The target is a Streptomyces protein containing a 4'-phosphopantetheinyl transferase domain.

Target sequence: MHVFSVLDETADCAQGCARPDGDGFAVAADSCPCGLWRGRLHTLVAWLLDCSPCEVRSTRDDFGRSRLSAGPLDLTVCRDEGGLLIACARGASVALSVSTVPSSLDAWAWLPFGAAERARAEAAPAAHRAALLTQWWTRKEAALRLTGRGGLAFAAEVDVLGVGPEGAVVVPETGILGTGGVAYVQDLPTDPDTAASVAASQPVSEAVVWRVRCPVPVGP

The starting binder is a 63-residue minibinder: MPDIALKKYREGDKTVLEVEYFTNGKKLSDEEKEKIYQFIKKHFKELNPKWEVIVKFNEKKFQ

Structure prediction before any mutation:
């Protein structure tokens, strides 16, 4: 499993198209009328993988998500304030979740968590509680995105404290929101104000996060 | 979380992946460099076995 944290300081679109952000990056980039953000993403992926930009494909799955591939590799992309995260795997599907750790917790921050998770977090030192919940949320969201649309629905039913061998997490079937199954999750190293996780459809070796300086400007 | 810069080029019929590893001011022993080299080579060979992986070390800060 490879995760690339690409420092991204590309200029804004001259046509005024919004810069894609978050988990919708690939969908928004593909929908840009001028094609700038799609072209930038495909060029970067092709460069990272040493393939032609024509070999990079965007498709939509049954849940309306953009799926990226390059030959035998499945890819997922999200963008935060520091740049792009690109996860790739051979012979497995992958999903990412990245979230900012809030400076304070409100009642909505607890919504994704079941009673055991809430009790564990309440027992933790108050200064660490926001970071713990945010990290656990990224595990749940990555697992839910791997098997469906992601989001808050059924998040409390995904137990991320009882992680099995190789990071195994059981995801319930959620009907039109997802098929469920087993997700293999790992926490990703991040800056202190950020939490991130990756999920894969197969057991994977420890994910390595490479912080990469892009040698070629993405786009004009 | 390793800080790297990547450069690809052709050398004959091979693609060379040059990985520049930033130590951010730390001076590494030869043993430490060899461990990092093997780690980088292993992971990038798993991504593309056809790459000829070269590692160089840079003591400057990544940014």
């Amino acid at each position: 499993m490879h995760v690339f944290s690409v420092l991204d300081e590309t200029a804004d679109c001259a046509q005024g198209c919004a810069r894609p952000d978050g988990d919708g990056f690939a969908v928004a980039a593909d929908s840009c009328p001028c094609g700038l953000w799609r072209g930038r993403l495909h060029t970067l992926v092709a460069w990272l993988l040493d393939c032609s930009p024509c070999e990079v494909r965007s498709t939509r799955d049954d849940f309306g998500r953009s799926r990226l591939s390059a030959g035998p590799l499945d890819l997922t992309v999200c963008r935060d304030e520091g740049g792009l995260l690109i996860a790739c795997a051979r012979g497995a599907s992958v999903a990412l979740s990245v979230s900012t750790v809030p400076s304070s917790l409100d009642a909505w921050a607890w919504l994704p968590f079941g009673a055991a998770e809430r009790a564990r977090a309440e027992a933790a030192p108050a200064a660490h509680r926001a970071a713990l919940l945010t990290q656990w949320w990224t595990r749940k969201e990555a697992a839910l995105r791997l098997t469906g649309r992601g989001g808050l629905a059924f998040a409390a039913e995904v137990d991320v404290l009882g992680v099995g061998p190789e990071g195994a997490v059981v995801v319930p079937e959620t009907g039109i929101l997802g098929t469920g199954g087993v997700a293999y999750v790992q926490d990703l190293p991040t800056d202190p104000d950020t939490a991130a996780s990756v999920a894969a459809s197969q057991p994977v070796s420890e994910a390595v996060v490479w912080r990469v300086r892009c040698p070629v400007p993405v786009g004009p | 979380m390793p800080d790297i810069a990547l450069k690809k080029y052709r050398e004959g019929d091979k693609t060379v992946l040059e990985v520049e590893y930033f130590t951010n001011g730390k001076k590494l022993s030869d043993e430490e460099k060899e461990k990092i080299y093997q780690f980088i080579k292993k992971h990038f060979k798993e991504l593309n076995p056809k790459w000829e992986v070269i590692v160089k070390f840079n003591e400057k800060k990544f940014q």

The site centres on the target strand running from V208 to R213, where valines and W210 lie among arginines. It also takes in the target's N-terminal strand around H2 and F4, the end of a helix and the following loop (W47 to D50), and loop residues R90 and P189 to D191. The binder's first strand pairs with the central target strand, and its helix lies across the target's W210 and F4. Every structure and binding effect described here is predicted by computation, not measured. Each step makes one or more changes to the template, meaning the best design so far.

## Step 1: position 4

As a variant of the template, I4→M is predicted to be a weaker binder of the target. I4, in the binder's first strand, rests against target W210 and V212 and makes backbone hydrogen bonds with R211 and R213. Methionine keeps all of these, so the contacts at this position do not explain the result. One possibility is that the β-branched isoleucine supports the strand better than a flexible methionine does. I4 stays.

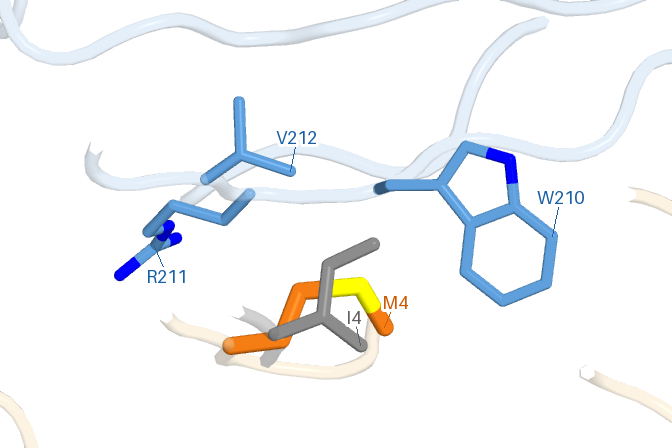
I4→M beside target W210, R211 and V212, with the old side chain in gray, the new one in orange and target residues in blue. Each close-up shows one of several predicted models, with close polar atoms joined by dashes; the text counts only contacts that most of the models share.

## Step 2: positions 6, 43 and 44

Taken as a set, L6→E + H43→N + F44→I appears to strongly disfavor predicted binding. In the template, strand residue L6 touches target W47 and V212. From the binder's helix, H43 meets target H2, V208 and W210, while F44 lies against target F4 and W210. The variant cannot be placed reliably on the target, so its contacts are unknown. A charge in a nonpolar patch and the loss of the phenyl ring are plausible costs, but no single change can be blamed. None is kept.

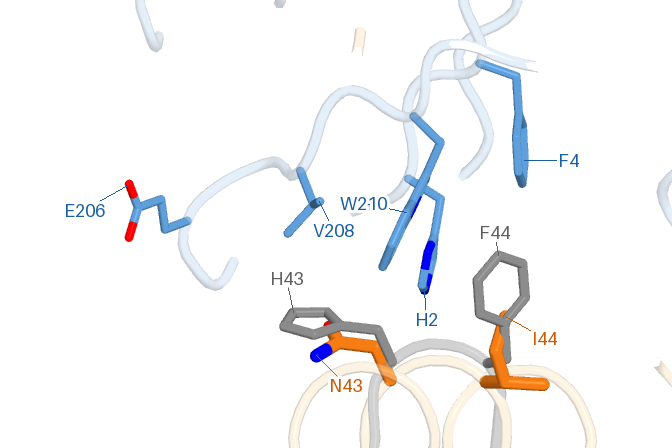
H43→N + F44→I, with the variant laid onto the template's pose, near target H2, F4, V208 and W210.

## Step 3: position 2

Predicted affinity for the target improves after P2→Q. Proline, early in the binder's first strand, touches target V208 and W210 and pairs its backbone with R211. Glutamine gives up V208, keeps the others and adds a backbone hydrogen bond with target V209. Proline has no amide hydrogen to donate, so replacing it probably lets the strand pairing extend. Elsewhere, binder K8 gains a salt bridge with target D50. The variant becomes the template.

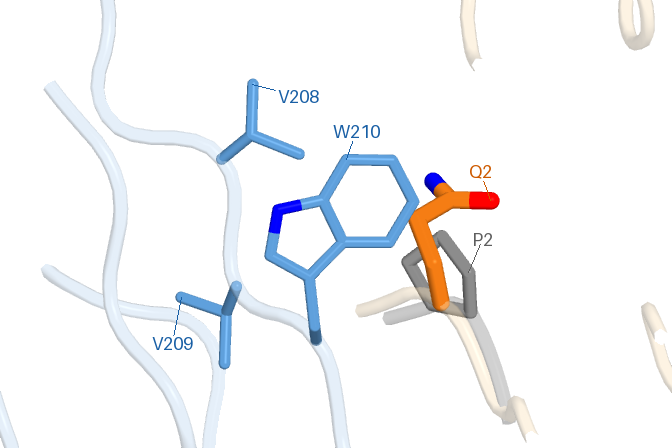
P2→Q next to target V208, V209 and W210.

## Step 4: positions 43, 44 and 63

When H43→R + F44→N + Q63→V is introduced into the template, modelled binding is greatly weakened. Beforehand, binder H43 and F44 cover target V208, W210 and F4, and the backbone of the binder's terminal Q63 bonds to target R213. No dependable bound structure emerges for the variant. As in step 2, the ring at position 44 is lost, which suggests that it matters, although neither step isolates it. The template is retained.

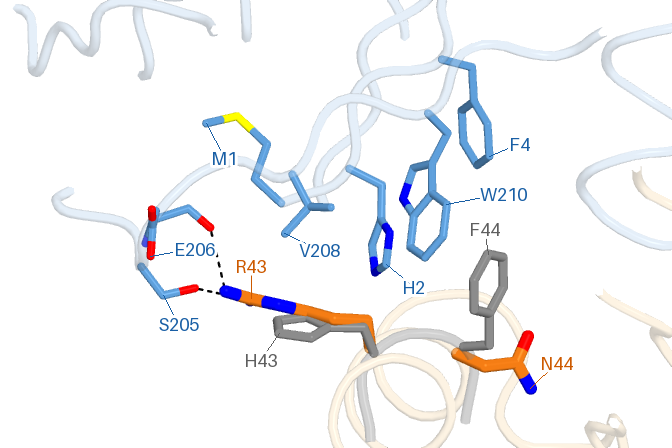
H43→R + F44→N among target residues including H2, F4, V208 and W210.

## Step 5: position 62

Against the target, the F62→I variant is predicted to perform worse than the template. From the binder's C-terminal loop, F62 spreads over target R211, V212 and R213. Isoleucine reaches only R213, and the neighbouring binder Q63 loses its hydrogen bond to that residue. The broad ring seems to cover this stretch in a way that a shorter, branched side chain cannot. F62 remains.

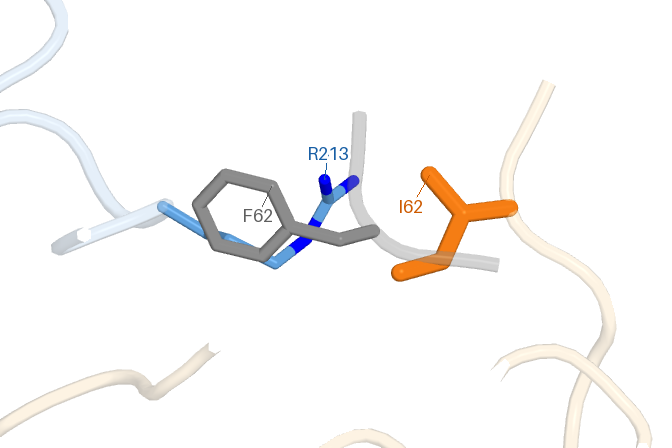
F62→I at target R213, with the old binder laid onto the new pose.

## Step 6: positions 39 and 40

As a variant of the template, F39→L + I40→A is computed to be a stronger binder. Both helix residues shrink yet keep their target partners: V208 and W210 for position 39, and W210 for position 40. No new contact accounts for the gain. Smaller nonpolar side chains may let the helix settle more comfortably over the bulky tryptophan, but the contributions cannot be separated. Both changes are carried forward.

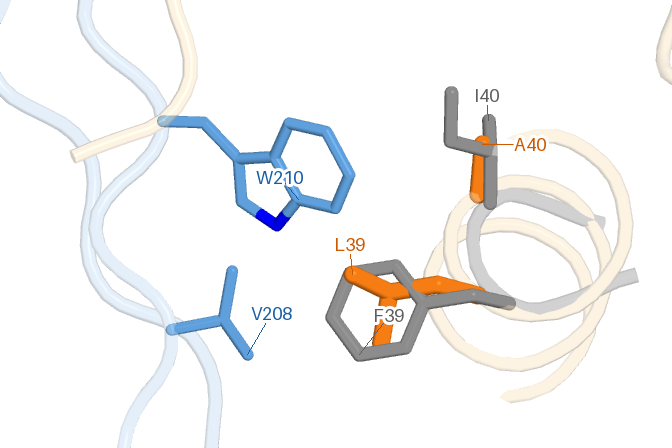
F39→L + I40→A beside target V208 and W210.

## Step 7: positions 46 and 51

Taken together, E46→D + W51→V appears about binding-neutral in the prediction. In the binder's helix, E46 only grazes target H2 and R90, whereas aspartate lies against H2 and hydrogen-bonds to it, with its backbone bonding to R90. In the binder's third strand, W51 touches and hydrogen-bonds to target D50, while valine makes no lasting contact. A gain at one position may offset a loss at the other. Neither change is adopted.

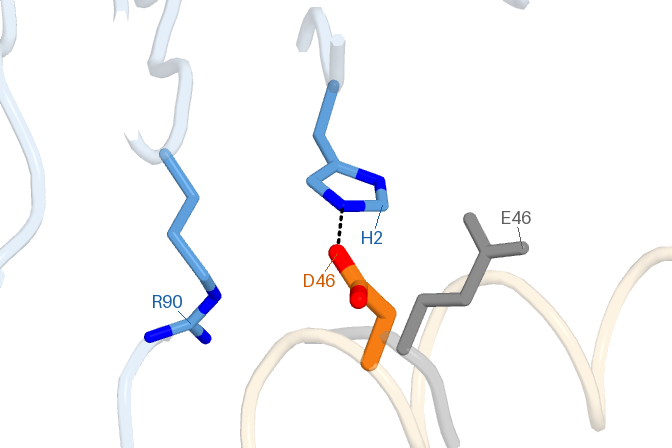
E46→D with target H2 and R90.

## Step 8: position 8

Expected affinity for the target is reduced after K8→Y. In the binder's first strand, K8 leans on target W47, hydrogen-bonds to its backbone and forms a salt bridge with D50. Tyrosine bonds to the backbone of target W47 and L48 and touches D50, but carries no charge. A cation probably suits this helix end and its nearby aspartate better, even though binder R10 takes up a salt bridge with D50 in the variant. K8 is kept.

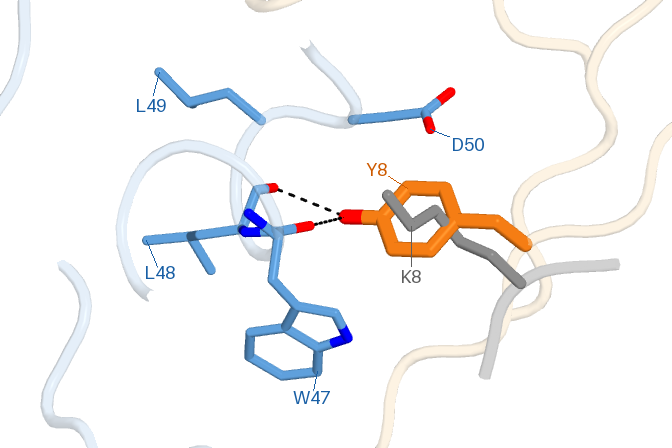
K8→Y alongside target W47, L48, L49 and D50.

## Step 9: positions 39, 48 and 62

When L39→K + N48→Y + F62→E is introduced, predicted binding is sharply weakened. Lysine at binder position 39 abandons the leucine's contacts with target V208 and W210. Glutamate at 62 trades packing against target L7 and R211 to R213 for a salt bridge with R213. Binder loop residue N48 only brushes target L49 and D50, while tyrosine meets L48 and L73 and bonds to the L48 backbone. The lost packing probably outweighs these additions, though each change's share is unknown. All three are dropped.

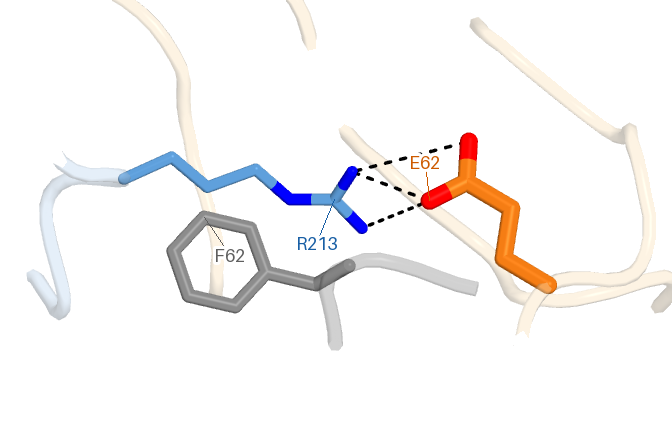
F62→E at target R213, with the old binder superimposed on the new pose.

## Step 10: position 49

The P49→Y variant is modelled as performing worse against the target than the template. P49, in a binder loop, has no persistent contact with the target. Tyrosine lies against target L48, L49 and D50 and hydrogen-bonds to the backbone of W47 and L48. These added contacts do not explain the decline. Proline may instead be useful for holding the loop in shape, and it stays.

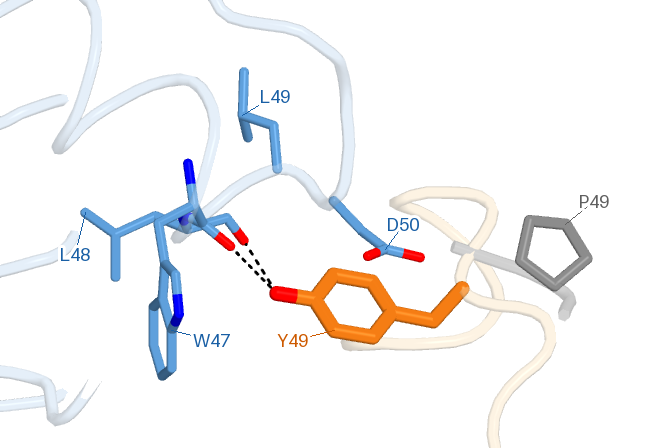
P49→Y near target W47 to D50, with the old binder laid onto the new pose.

## Step 11: positions 5, 43 and 51

As a variant of the template, A5→S + H43→N + W51→F is predicted to be a stronger binder. Binder H43 already touches and hydrogen-bonds to target H2 and W210. Asparagine preserves this, reaches V208, and adds hydrogen bonds to the backbone of target M1 and from its own backbone to H2. Binder F51 loses the tryptophan's hydrogen bond to target D50 but rests on both L49 and D50. Binder S5 merely skims target V212, where alanine had no stable contact.

The richer polar network at position 43 is a plausible source of the gain, though it is not tested alone. The result also suggests that H43→N was not by itself the problem in step 2. All three changes enter the template.

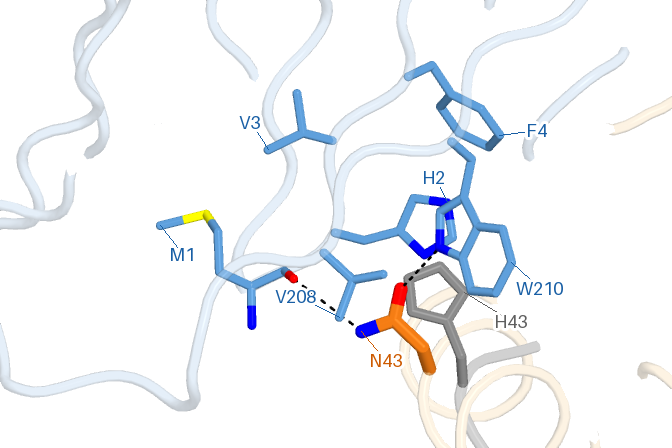
H43→N among target residues including M1, H2, V208 and W210.

## Step 12: positions 1 and 48

Taken as a pair, M1→K + N48→H appears to disfavor computed binding. Binder M1 nestles against target P189, T190, V209 and R211. Lysine keeps P189 and forms a salt bridge with D191, but loses the other packing and brings its positive charge close to R211. At binder position 48, histidine loses the asparagine's hydrogen bond to the backbone of target L49. Either change could be responsible, and neither is kept.

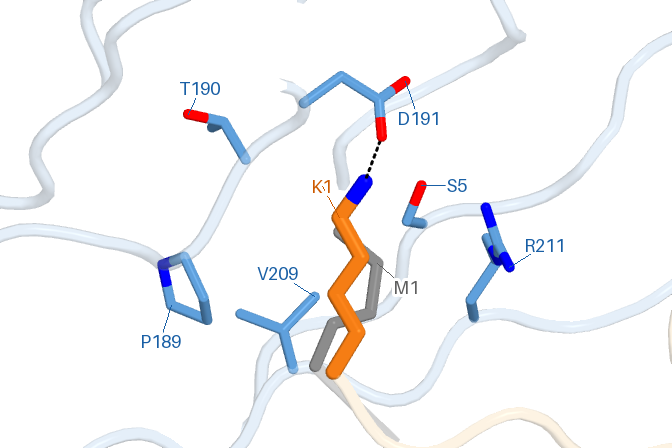
M1→K with target residues including P189, T190, D191, V209 and R211.

## Step 13: position 4

Predicted affinity for the target is greatly reduced after I4→Y. Tyrosine retains the contact with target W210 and the backbone pairing with R211, but no longer touches V212. Nearby, binder Q2 loses its hold on target V209 and W210. The large ring seems to fit poorly and to disturb the strand pairing. Together with step 1, this points to a preference for a compact, branched side chain, and I4 remains.

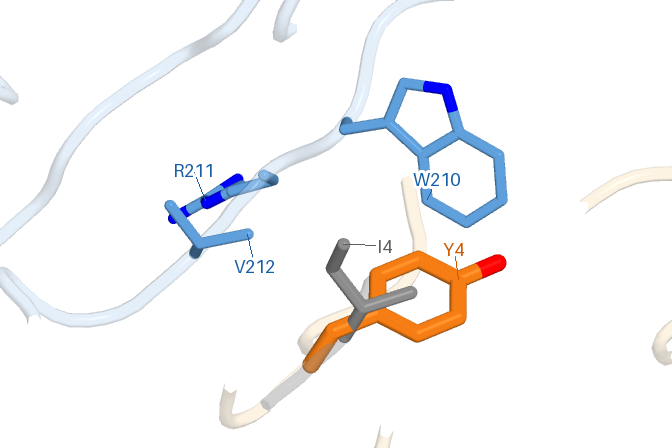
I4→Y beside target W210, R211 and V212.

## Step 14: position 5

When S5→I is introduced into the template, modelled binding is left essentially unchanged. Serine, in the binder's first strand, is in marginal contact with target V212. Isoleucine rests against target R213, which binder F62 also regains. The extra packing brings no evident benefit, perhaps because the arginine side chain is flexible. S5 stays.

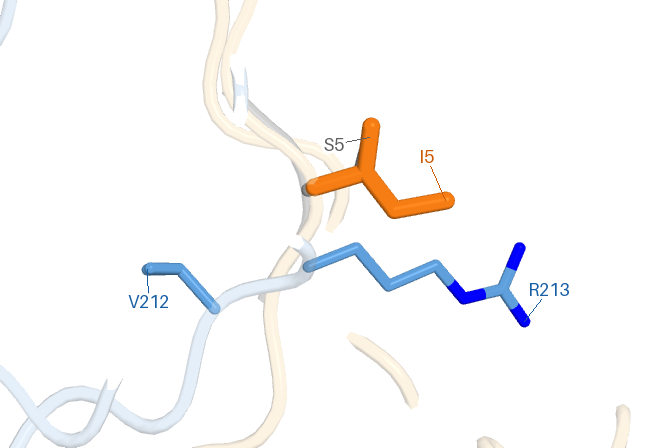
S5→I next to target V212 and R213.

## Step 15: position 8

Against the target, the K8→L variant is predicted to perform far worse than the template. Leucine still touches target W47, but can form neither the hydrogen bond to its backbone nor the salt bridge with D50. Tyrosine, which kept hydrogen bonding here in step 8, cost less, although on an earlier template. Both results suggest that lysine's charged, hydrogen-bonding tip is what counts. K8 is retained.

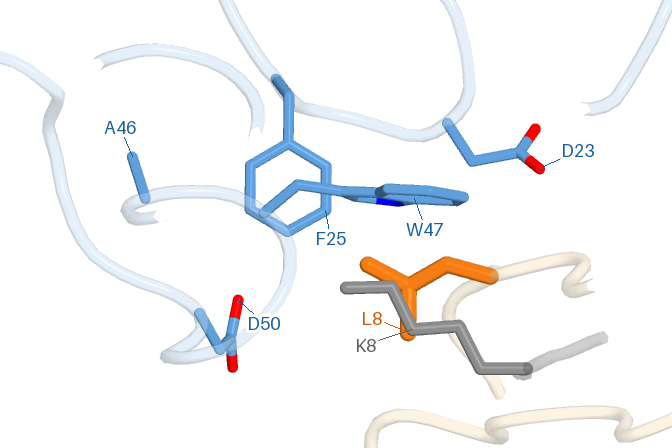
K8→L with target residues including A46, W47 and D50.

## The resulting design

The best design overall comes from step 11. It carries P2→Q + A5→S + F39→L + I40→A + H43→N + W51→F and is predicted to bind far better than the starting binder, with a confidently modelled interface.

Final sequence: MQDISLKKYREGDKTVLEVEYFTNGKKLSDEEKEKIYQLAKKNFKELNPKFEVIVKFNEKKFQ

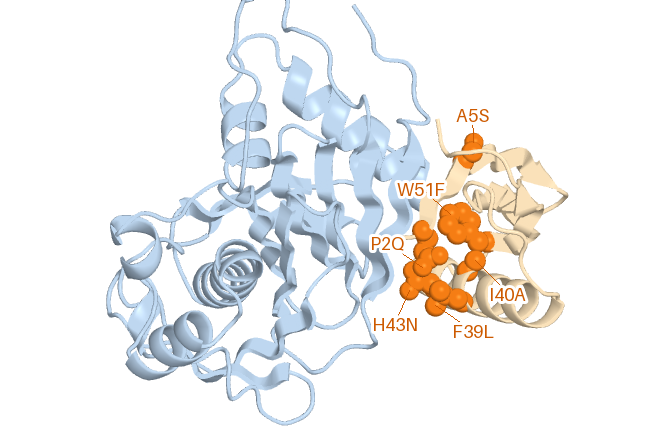
The whole final complex, with the target in pale blue, the binder in pale orange and side chains that differ from the start as orange spheres.

## What the target asks of a binder

The predictions favor a binder strand that pairs with the backbone of target V209 and R211. That means a residue with a free backbone amide at binder position 2, isoleucine at 4 against target W210 and V212, and probably a nonpolar residue at 6. Lysine at binder position 8 engages target W47 and D50, and phenylalanine at 62 covers target L7, R211 and V212.

Evidence for the binder's helix comes from combined changes. It favors modest nonpolar side chains at 39 and 40 and an aromatic ring at 44, all surrounding target W210, with asparagine at 43 bonding to the target's N-terminal residues. Binder L47, never varied, and F51 extend the packing to target L49.

The predictions argue against methionine or tyrosine at binder position 4, an uncharged residue at 8 and loss of the ring at 62. Less directly, they discourage charges at the nonpolar positions 1, 6, 39 and 62. They also favor proline over tyrosine at binder position 49, where added contacts come with weaker predicted binding.